# An antibody Fv against a PIN domain protein

The target, a PIN domain-containing protein from the TACK group: MALLENDTIFAYLNEYDPNHATAERIFQKLEKGDIQVEISSVSLIEMELIYRSEKMEDKLLKHLAAVAALPNVKYIALTPDVAVASVYLRQTLNLTFFDSHYAATALNLDRTIISFDKAYDKVPGLTRIKPDTI

The starting Fv, with heavy and light variable domains: VH: EVQLVQSGAEVKKPGESLKISCKGSGYDFARYWIGWVRQMPGKGLEWMGDIFPLLSFAYYSEKFKVQVTISADKSISTAYLQWSSLKASDTAMYYCARQLTRPKTFFAYWGQGTLVTVSS VL: DIVMTQTPLSLSVTPGQPASISCRSSQSLEYSRLPTELHWYLQKPGQSPQLLIYEVSKRFEGVPDRFSGSGSGTDFTLKISRVEAEDVGVYYCMQSYSLLTTFGQGTKVEIK

In silico complex, binder last:
């Protein structure tokens, strides 16, 4: 069971994303139960911050409800161990703030992440699944 | 197929309470927004409010916020619109409607409507 | 609240002729990263409203291609290339840009 990175969720929610069609196929499989994924609770915080910075706050409630209502999803709470690991990965691998949290979360689970972001390929012990292969 | 089936027409007197229903089928009821829309005789459509049944989050138009209560019982896939004390001005057709998809929240699937007549 | 203003409020059309309905919002309905939240509905006599066009220009499933939508910012248009008898009814624009959803007043379309 892989961790679903926020870039796939945003590609699903934003029709103008160049990866929207790929994200739609993944979410159709998720709806059917053909796949199951994990989502970090930190993903929901990132979503709020992005919606605020992009002046999309009026859409946040309904889009957050849409993500929270996704079937076949296990939500993963942030733990102290994951928080420590995220700082380590950010400092040693030059990951961005949220990328380091997702990498640390996945490493503490099945060590697999679904993402368009090649930055995860440099994380030791982490396997990135390209969304278009799902 | 997505279906929304509303309760039957109501004839009431001013001051009476009323609860009308909208039963959803053909989809996972709890995980989609349902809205209520009023249409007074010969008038246009007015959005009243929405509910997300899974979390029981109801959100209202300012005009209707103190006039009605929107609720849902996800165990029987049913949303409700309720008045504690009806007025003659509540005479209208009331529709429930469901969003198109999870991220596309505008109304795509509509109930058949419930006619409420309030007269002395 | 975002005010949605339709013009005209009533339209009488010869069968087979085009019709055009305008909808103006009191503020822009555009997001930088999301589709524009302007939609069109038809309510035929004695029926529930039905979705025609969503997100400005996308036809809902089963809607004939004689219906088209366009516009941006605050100004939007629904066009019917050739009005048919089954197109009679009241047309509403609606915005879902805000959590406080609002409809236009409606445009009654009749065949003369």
């Amino acid at each position: 069971m892989a961790l679903l990175e926020n870039d796939t969720i945003f590609a699903y929610l934003n029709e103008y994303d160049p990866n929207h069609a790929t994200a739609e196929r993944i979410f159709q499989k998720l709806e059917k139960g053909d796949i199951q994924v994990e989502i970090s609770s930190v993903s929901l915080i990132e979503m709020e911050l992005i919606y605020r910075s992009e002046k999309m706050e009026d859409k946040l409630l309904k889009h957050l409800a849409a993500v929270a209502a996704l079937p076949n999803v296990k939500y993963i709470a942030l733990t102290p161990d994951v928080a420590v690991a995220s700082v380590y990965l950010r400092q040693t691998l030059n990951l961005t703030f949220f990328d380091s949290h997702y990498a640390a979360t996945a490493l503490n689970l099945d060590r697999t992440i679904i993402s368009f972001d090649k930055a995860y390929d440099k994380v030791p012990g982490l396997t990135r699944i390209k969304p278009d292969t799902i | 197929e997505v279906q929304l089936v509303q309760s039957g027409a109501e004839v009431k007197k001013p001051g009476e309470s009323l609860k009308i229903s909208c039963k959803g089928s053909g989809y996972d009821f709890a995980r989609y927004w349902i809205g209520w829309v009023r249409q007074m005789p010969g008038k246009g459509l007015e959005w009243m409010g929405d509910i997300f049944p899974l979390l029981s989050f109801a959100y209202y138009s300012e005009k209707f916020k103190v006039q009605v209560t929107i609720s849902a019982d996800k165990s029987i896939s049913t949303a409700y619109l309720q008045w504690s004390s009806l007025k003659a001005s509540d005479t209208a057709m009331y529709y429930c409607a469901r969003q198109l998809t999870r991220p596309k929240t505008f109304f795509a699937y509509w109930g058949q409507g419930t006619l409420v007549t309030v007269s002395s | 609240d975002i005010v949605m203003t339709q013009t005209p409020l009533s339209l009488s059309v010869t069968p087979g002729q085009p019709a055009s309905i305008s909808c103006r919002s009191s503020q822009s309905l555009e997001y930088s990263r999301l589709p524009t939240e302007l939609h069109w509905y038809l309510q035929k006599p004695g029926q529930s409203p039905q979705l025609l066009i969503y997100e400005v220009s996308k036809r809902f499933e089963g809607v004939p291609d004689r219906f088209s939508g366009s516009g941006s910012g605050t100004d939007f248009t629904l066009k019917i290339s050739r009005v048919e008898a089954e197109d009679v009814g009241v047309y509403y624009c609606m915005q879902s840009y805000s959590l406080l959803t609002t409809f236009g007043q409606g445009t009654k379309v009749e065949i003369k």

The site centres on a target helix carrying Asp58, Lys59 and Lys62 alongside the nonpolar Leu61, Ala65, Ala66 and Ala69. Around it lie Glu15, Tyr16, Glu31, Glu54 and Met56.

Binder residues are always marked heavy or light, and unmarked residues are the target's. Numbering runs sequentially along each chain and follows no antibody scheme. All structures and outcomes here are computed, not measured, and each design is judged at its modelled interface. Each variant is made from the current lead, initially the starting Fv, and compared with it.

## The acidic rim and the light-chain loops

What does arginine in place of heavy Lys104, in CDR-H3, do?

Prediction: The mutation is harmless but brings no gain, so the current lead stays. Arginine keeps the salt bridge to Glu15 and also reaches Glu24, while heavy Tyr59 picks up Leu61 and Lys62. Either positive side chain seems to serve this acidic patch.

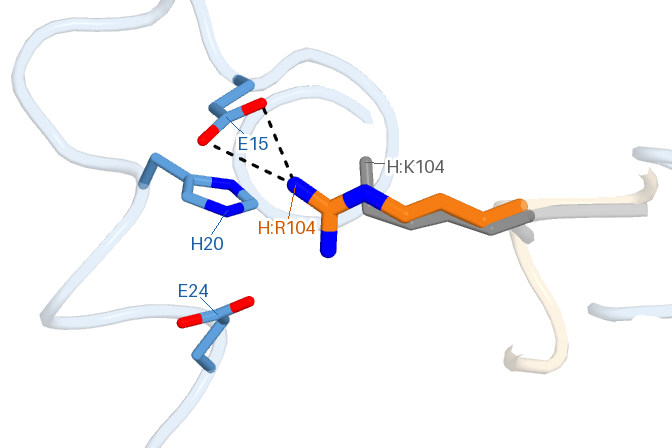
Arginine (orange) in place of heavy Lys104 (gray), with the target's Glu15, His20 and Glu24 (blue). These views use one predicted model apiece and draw its polar contacts as dashes; a bond that most other predictions lack is treated as absent in the text.

How does threonine in place of light Ser96, in CDR-L3, fare?

Prediction: It is level with the current lead by the score and is not kept. Serine hydrogen-bonds to Lys59 through its backbone, whereas threonine only grazes that lysine. The bond appears to matter little.

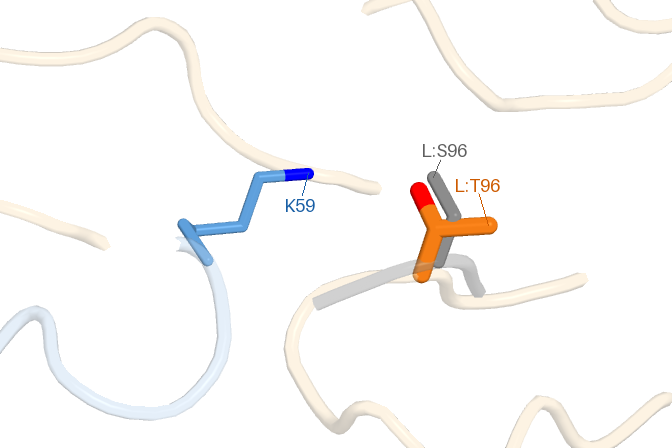
Threonine in place of light Ser96, beside Lys59.

What about arginine in place of light Ser96?

Prediction: Binding is predicted to stay much the same, and serine remains. The backbone bond to Lys59 goes, and arginine brings a positive charge close to Lys62, which light Leu99 stops touching. New packing of heavy Asp50 on Lys62 and heavy Phe57 on Leu61 may offset any repulsion.

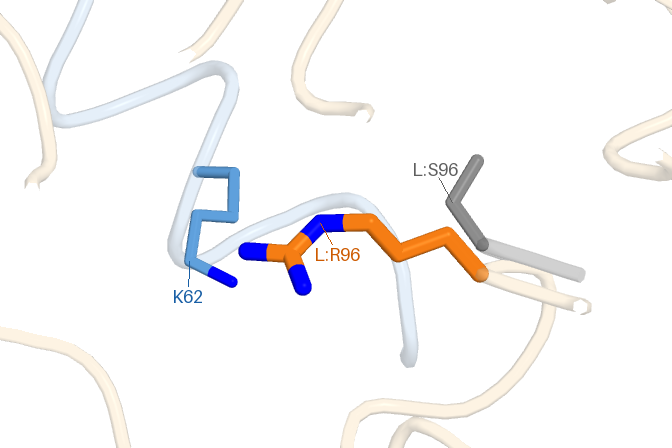
Arginine in place of light Ser96, near Lys62.

Does methionine in place of light Leu99, also in CDR-L3, make a difference?

Prediction: There is no predicted gain or loss, so leucine stays. Leucine rests against Leu61 and Lys62, while the more flexible methionine only brushes Asp58 and Leu61. Heavy Phe57 and heavy Tyr59 gain contact with Leu61, perhaps making up the difference.

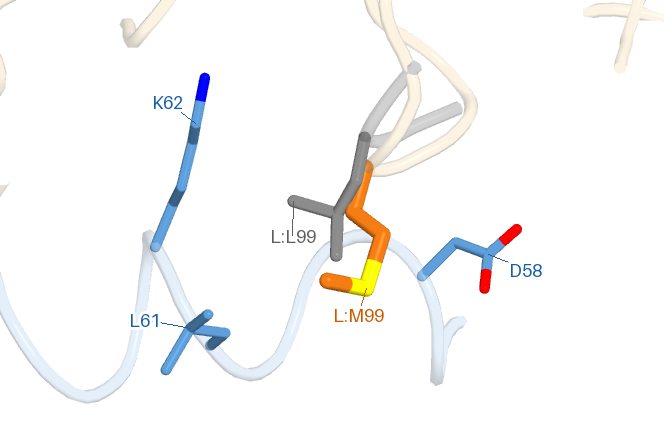
Methionine in place of light Leu99, with Asp58, Leu61 and Lys62.

What follows from methionine in place of light Arg33, in CDR-L1?

Prediction: The variant ties with the current lead and is set aside. Methionine keeps the packing against Glu54 and Met56 and adds Ile50, but the backbone hydrogen bond to Asn14 disappears. This looks like an even trade of polar for nonpolar contact.

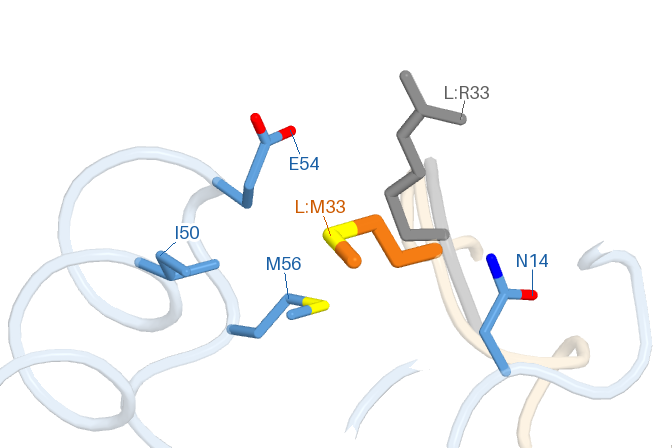
Methionine in place of light Arg33, with Asn14, Ile50, Glu54 and Met56.

What happens with tyrosine in place of heavy Arg31, arginine in place of light Pro35 and tyrosine in place of light Glu37, all together?

Prediction: This is a large predicted loss, and none is kept. In the current lead, heavy Arg31 in CDR-H1 hydrogen-bonds to the backbone of Ala69. In CDR-L1, light Pro35 lies against Glu15 and Tyr16, and light Glu37 pairs with Lys59. The variant cannot be placed reliably on the target, so there are no new contacts to interpret, and no single mutation can be blamed.

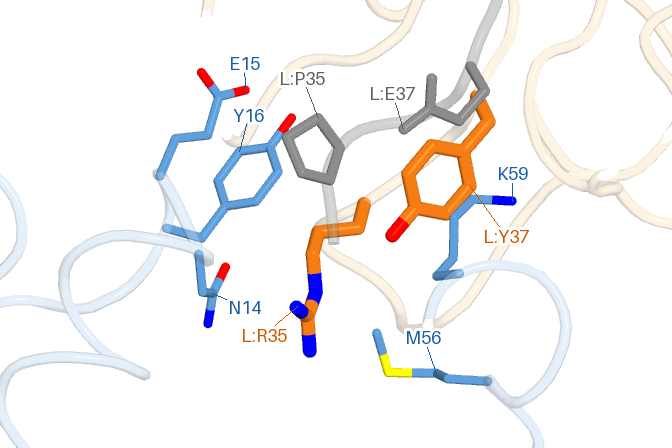
Arginine in place of light Pro35 and tyrosine in place of light Glu37, with Glu15, Tyr16 and Lys59 among the target residues drawn.

## The central helix and its flanks

What does aspartate in place of heavy Thr105, in CDR-H3, do?

Prediction: It is predicted to strengthen binding, and this variant becomes the current lead. Threonine simply lies against Lys62. Aspartate keeps that contact and adds a salt bridge to Lys59, so its negative charge plausibly suits the neighbouring lysines. Nearby, heavy Tyr59 gains contact with Leu61 and a hydrogen bond to Lys62, while light Leu99 leaves Lys62.

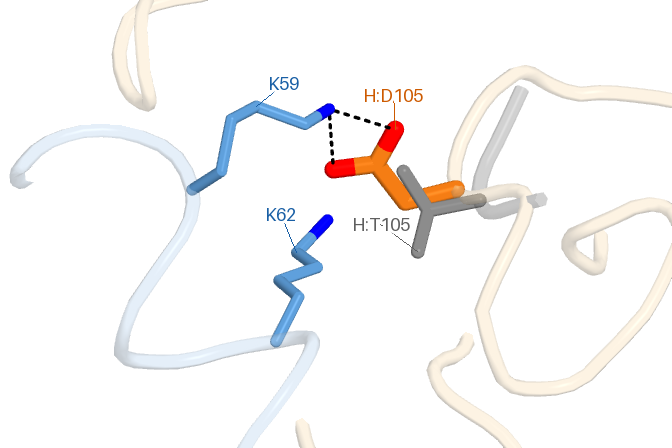
Aspartate in place of heavy Thr105, with Lys59 and Lys62.

How does alanine in place of light Pro35 fare?

Prediction: The mutation is predicted to be harmless, without earning a place in the current lead. Proline now touches Glu15, and alanine touches Tyr16 instead. The loop does not seem to depend on proline's rigid ring.

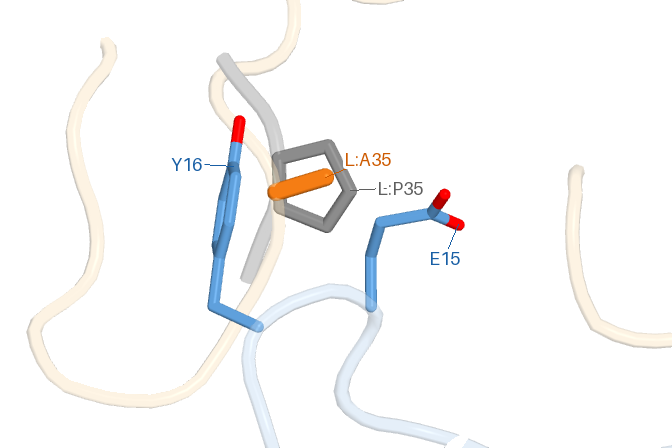
Alanine in place of light Pro35, with Glu15 and Tyr16.

What is the effect of valine in place of heavy Asp105?

Prediction: The variant is inferior by the score, so aspartate stays. Valine still packs against Lys62 but cannot form the salt bridge to Lys59, and heavy Tyr59 loses its hold on Leu61 and Lys62. Packing gained elsewhere does not compensate. With both threonine and valine trailing aspartate, charge is the likely advantage.

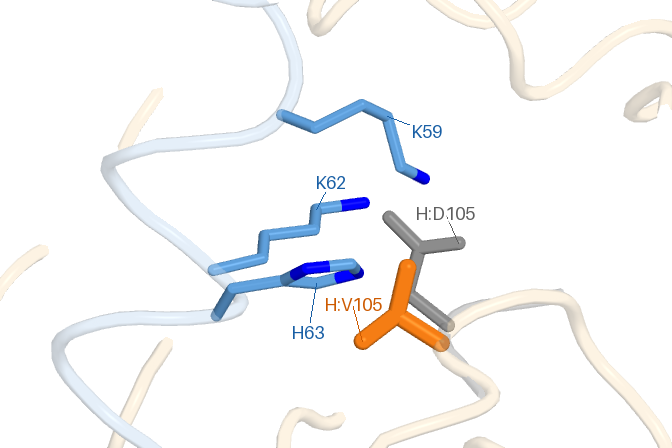
Valine in place of heavy Asp105, with Lys59, Lys62 and His63.

Does leucine in place of heavy Phe52, in CDR-H2, make a difference?

Prediction: It is a predicted gain and joins the current lead. Both side chains sit against Ala65. Heavy Arg31 adds a hydrogen bond to the backbone of Leu70, while heavy Trp33 loses Leu61 and heavy Pro103 loses its backbone bond to His63. The smaller leucine may let the loops settle against the alanine-rich surface, though these mixed changes do not clearly explain the gain.

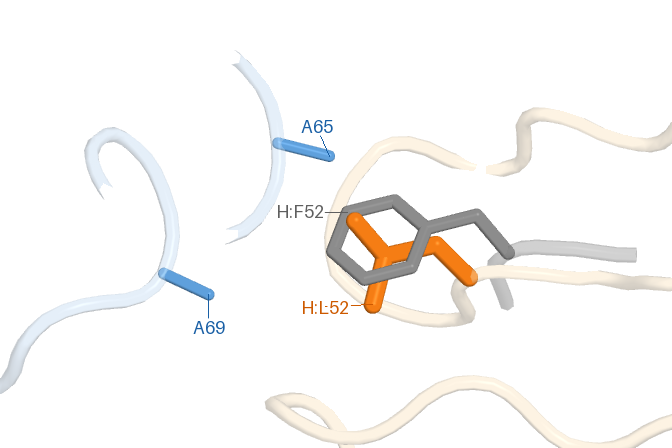
Leucine in place of heavy Phe52, with Ala65 and Ala69.

What comes of combining tyrosine in place of heavy Arg102, threonine in place of light Glu37 and lysine in place of light Tyr97?

Prediction: The combination is predicted to weaken binding greatly and is dropped. In CDR-H3, tyrosine packs against Ala66, Leu70 and Pro71 but gives up arginine's salt bridge to Glu31. Threonine scarcely reaches Lys59, the glutamate's former partner. In CDR-L3, lysine forms a salt bridge to Asp58, which the old tyrosine only brushes.

Heavy Asp105 also loses a salt bridge to Lys62 that it makes in the current lead. The broken charge pairs probably outweigh the new one, but their separate costs are unknown.

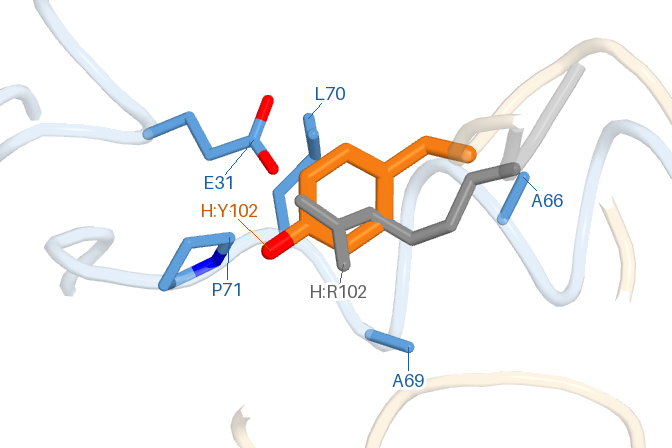
Tyrosine in place of heavy Arg102, with Glu31, Ala66, Ala69, Leu70 and Pro71.

With heavy Leu52 now present, how does valine in place of heavy Asp105 fare?

Prediction: It is again predicted to be harmful, and aspartate is retained. Here aspartate pairs with both Lys59 and Lys62, whereas valine keeps only the packing against Lys62. No other contacts shift, which supports the reading that the negative charge matters.

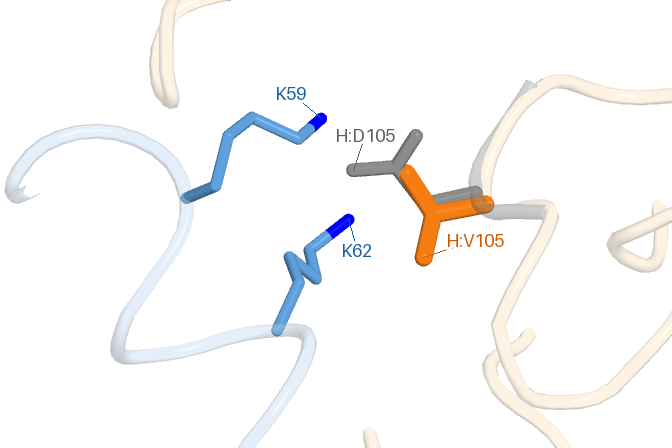
Valine in place of heavy Asp105, with Lys59 and Lys62.

## CDR-H1 and the light-chain side of the site

What happens with phenylalanine in place of heavy Trp33, aspartate in place of light Glu30 and threonine in place of light Ser96?

Prediction: The variant is superior by the score, and all three mutations enter the current lead. In CDR-H1, phenylalanine covers Lys62 and Ala65 as tryptophan does. Neither acid at light position 30, in CDR-L1, touches the target consistently, and threonine here preserves the backbone bond to Lys59. Heavy Tyr59 loses Leu61, and light Arg33 loses Met56. The contacts leave the gain unexplained, and no one mutation can take the credit.

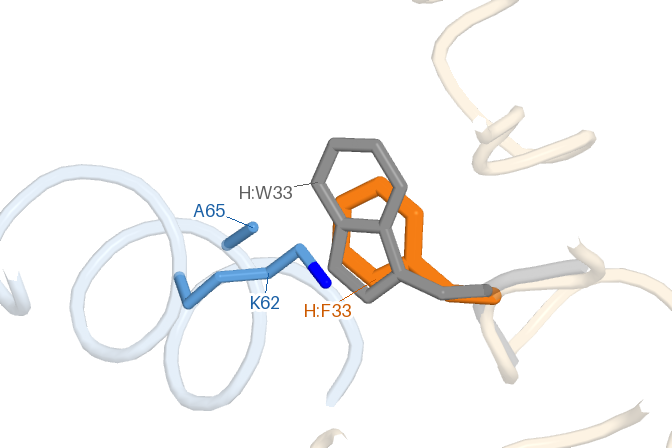
Phenylalanine in place of heavy Trp33, with Lys62 and Ala65.

What does aspartate in place of heavy Phe33 do?

Prediction: The result is a predicted loss, so phenylalanine stays. Aspartate forms a salt bridge to Lys62 but gives up the ring's packing against that lysine and Ala65. Lys62 already has acidic partners in heavy Asp50 and heavy Asp105, so another may be worth less than nonpolar cover.

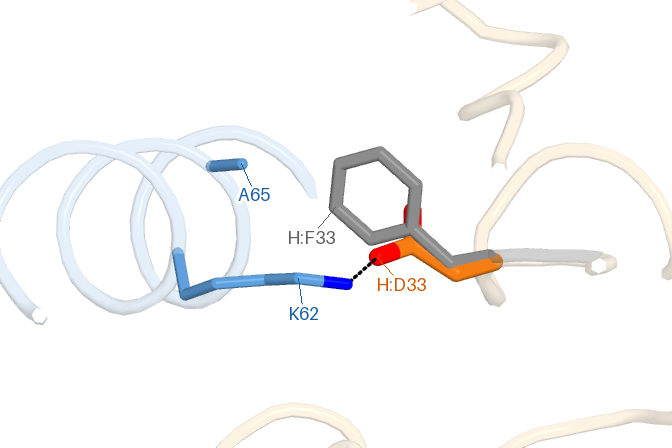
Aspartate in place of heavy Phe33, with Lys62 and Ala65.

In this background, what is the effect of alanine in place of light Pro35?

Prediction: Once more it is neutral by the score, and proline remains. Proline's packing against Glu15 gives way to glancing contact with Glu15 and Tyr16. Light Arg33 and light Leu34 both pick up Asn14, suggesting that the loop adjusts to the smaller residue.

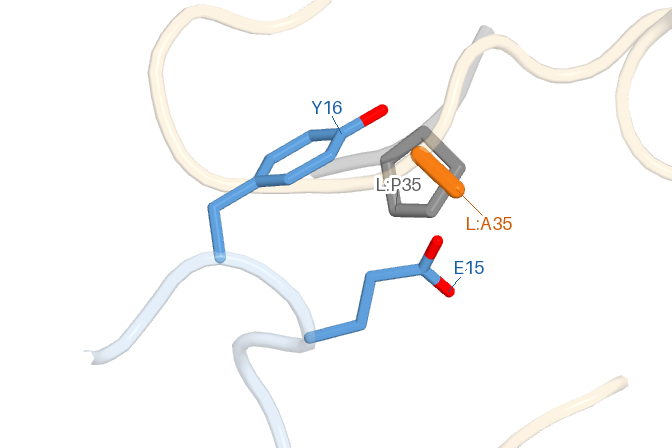
Alanine in place of light Pro35, near Glu15 and Tyr16.

How does arginine in place of light Tyr97 fare?

Prediction: The mutation is predicted to be helpful and is carried forward. Tyrosine only skims Asp58 and Lys59, whereas the long, positive arginine forms a salt bridge to Asp58, the likely source of the gain. Light Arg33 and light Leu34 also gain contact with Asn14, and light Thr96 loses its backbone bond to Lys59. Lysine makes the same bridge in the earlier, far inferior combination, where the accompanying mutations may mask a benefit.

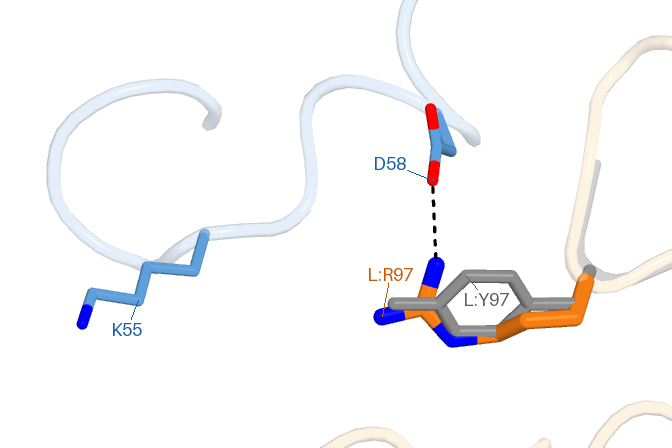
Arginine in place of light Tyr97, with Lys55 and Asp58.

## The whole interface

The best design overall: VH: EVQLVQSGAEVKKPGESLKISCKGSGYDFARYFIGWVRQMPGKGLEWMGDILPLLSFAYYSEKFKVQVTISADKSISTAYLQWSSLKASDTAMYYCARQLTRPKDFFAYWGQGTLVTVSS VL: DIVMTQTPLSLSVTPGQPASISCRSSQSLDYSRLPTELHWYLQKPGQSPQLLIYEVSKRFEGVPDRFSGSGSGTDFTLKISRVEAEDVGVYYCMQTRSLLTTFGQGTKVEIK

It carries heavy Phe33, heavy Leu52 and heavy Asp105, together with light Asp30, light Thr96 and light Arg97. It is far superior to the starting Fv by the score, and its interface is predicted with confidence.

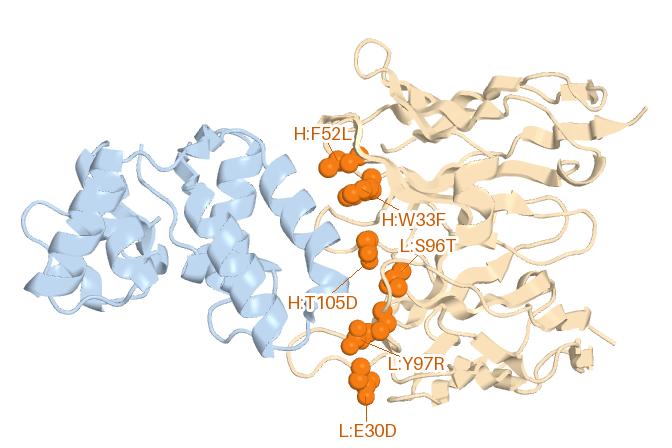
The final complex, with the target pale blue, the binder pale orange and the side chains that differ from the start as orange spheres.

## What this target wants from a binder

The predictions favor charges that complement the central helix. The clearest cases are aspartate at heavy 105, facing Lys59 and Lys62, and arginine at light 97, facing Asp58. Heavy Asp50 and light Glu37 also pair with the lysines. Around the rim, positive side chains meet the target's acids: heavy Arg102 at Glu31, and lysine or arginine at heavy 104 beside Glu15.

Over Ala65, the predictions favor nonpolar side chains, with an aromatic ring at heavy 33 and leucine preferred to phenylalanine at heavy 52. Light positions 33, 35, 96 and 99 tolerate the single mutations tried, without gaining from them.

The predictions argue against valine or threonine at heavy 105, and against trading the ring at heavy 33 for an acid. Replacing light Glu37, heavy Arg31 or heavy Arg102 also calls for caution, although the large predicted losses there come only from combined mutations.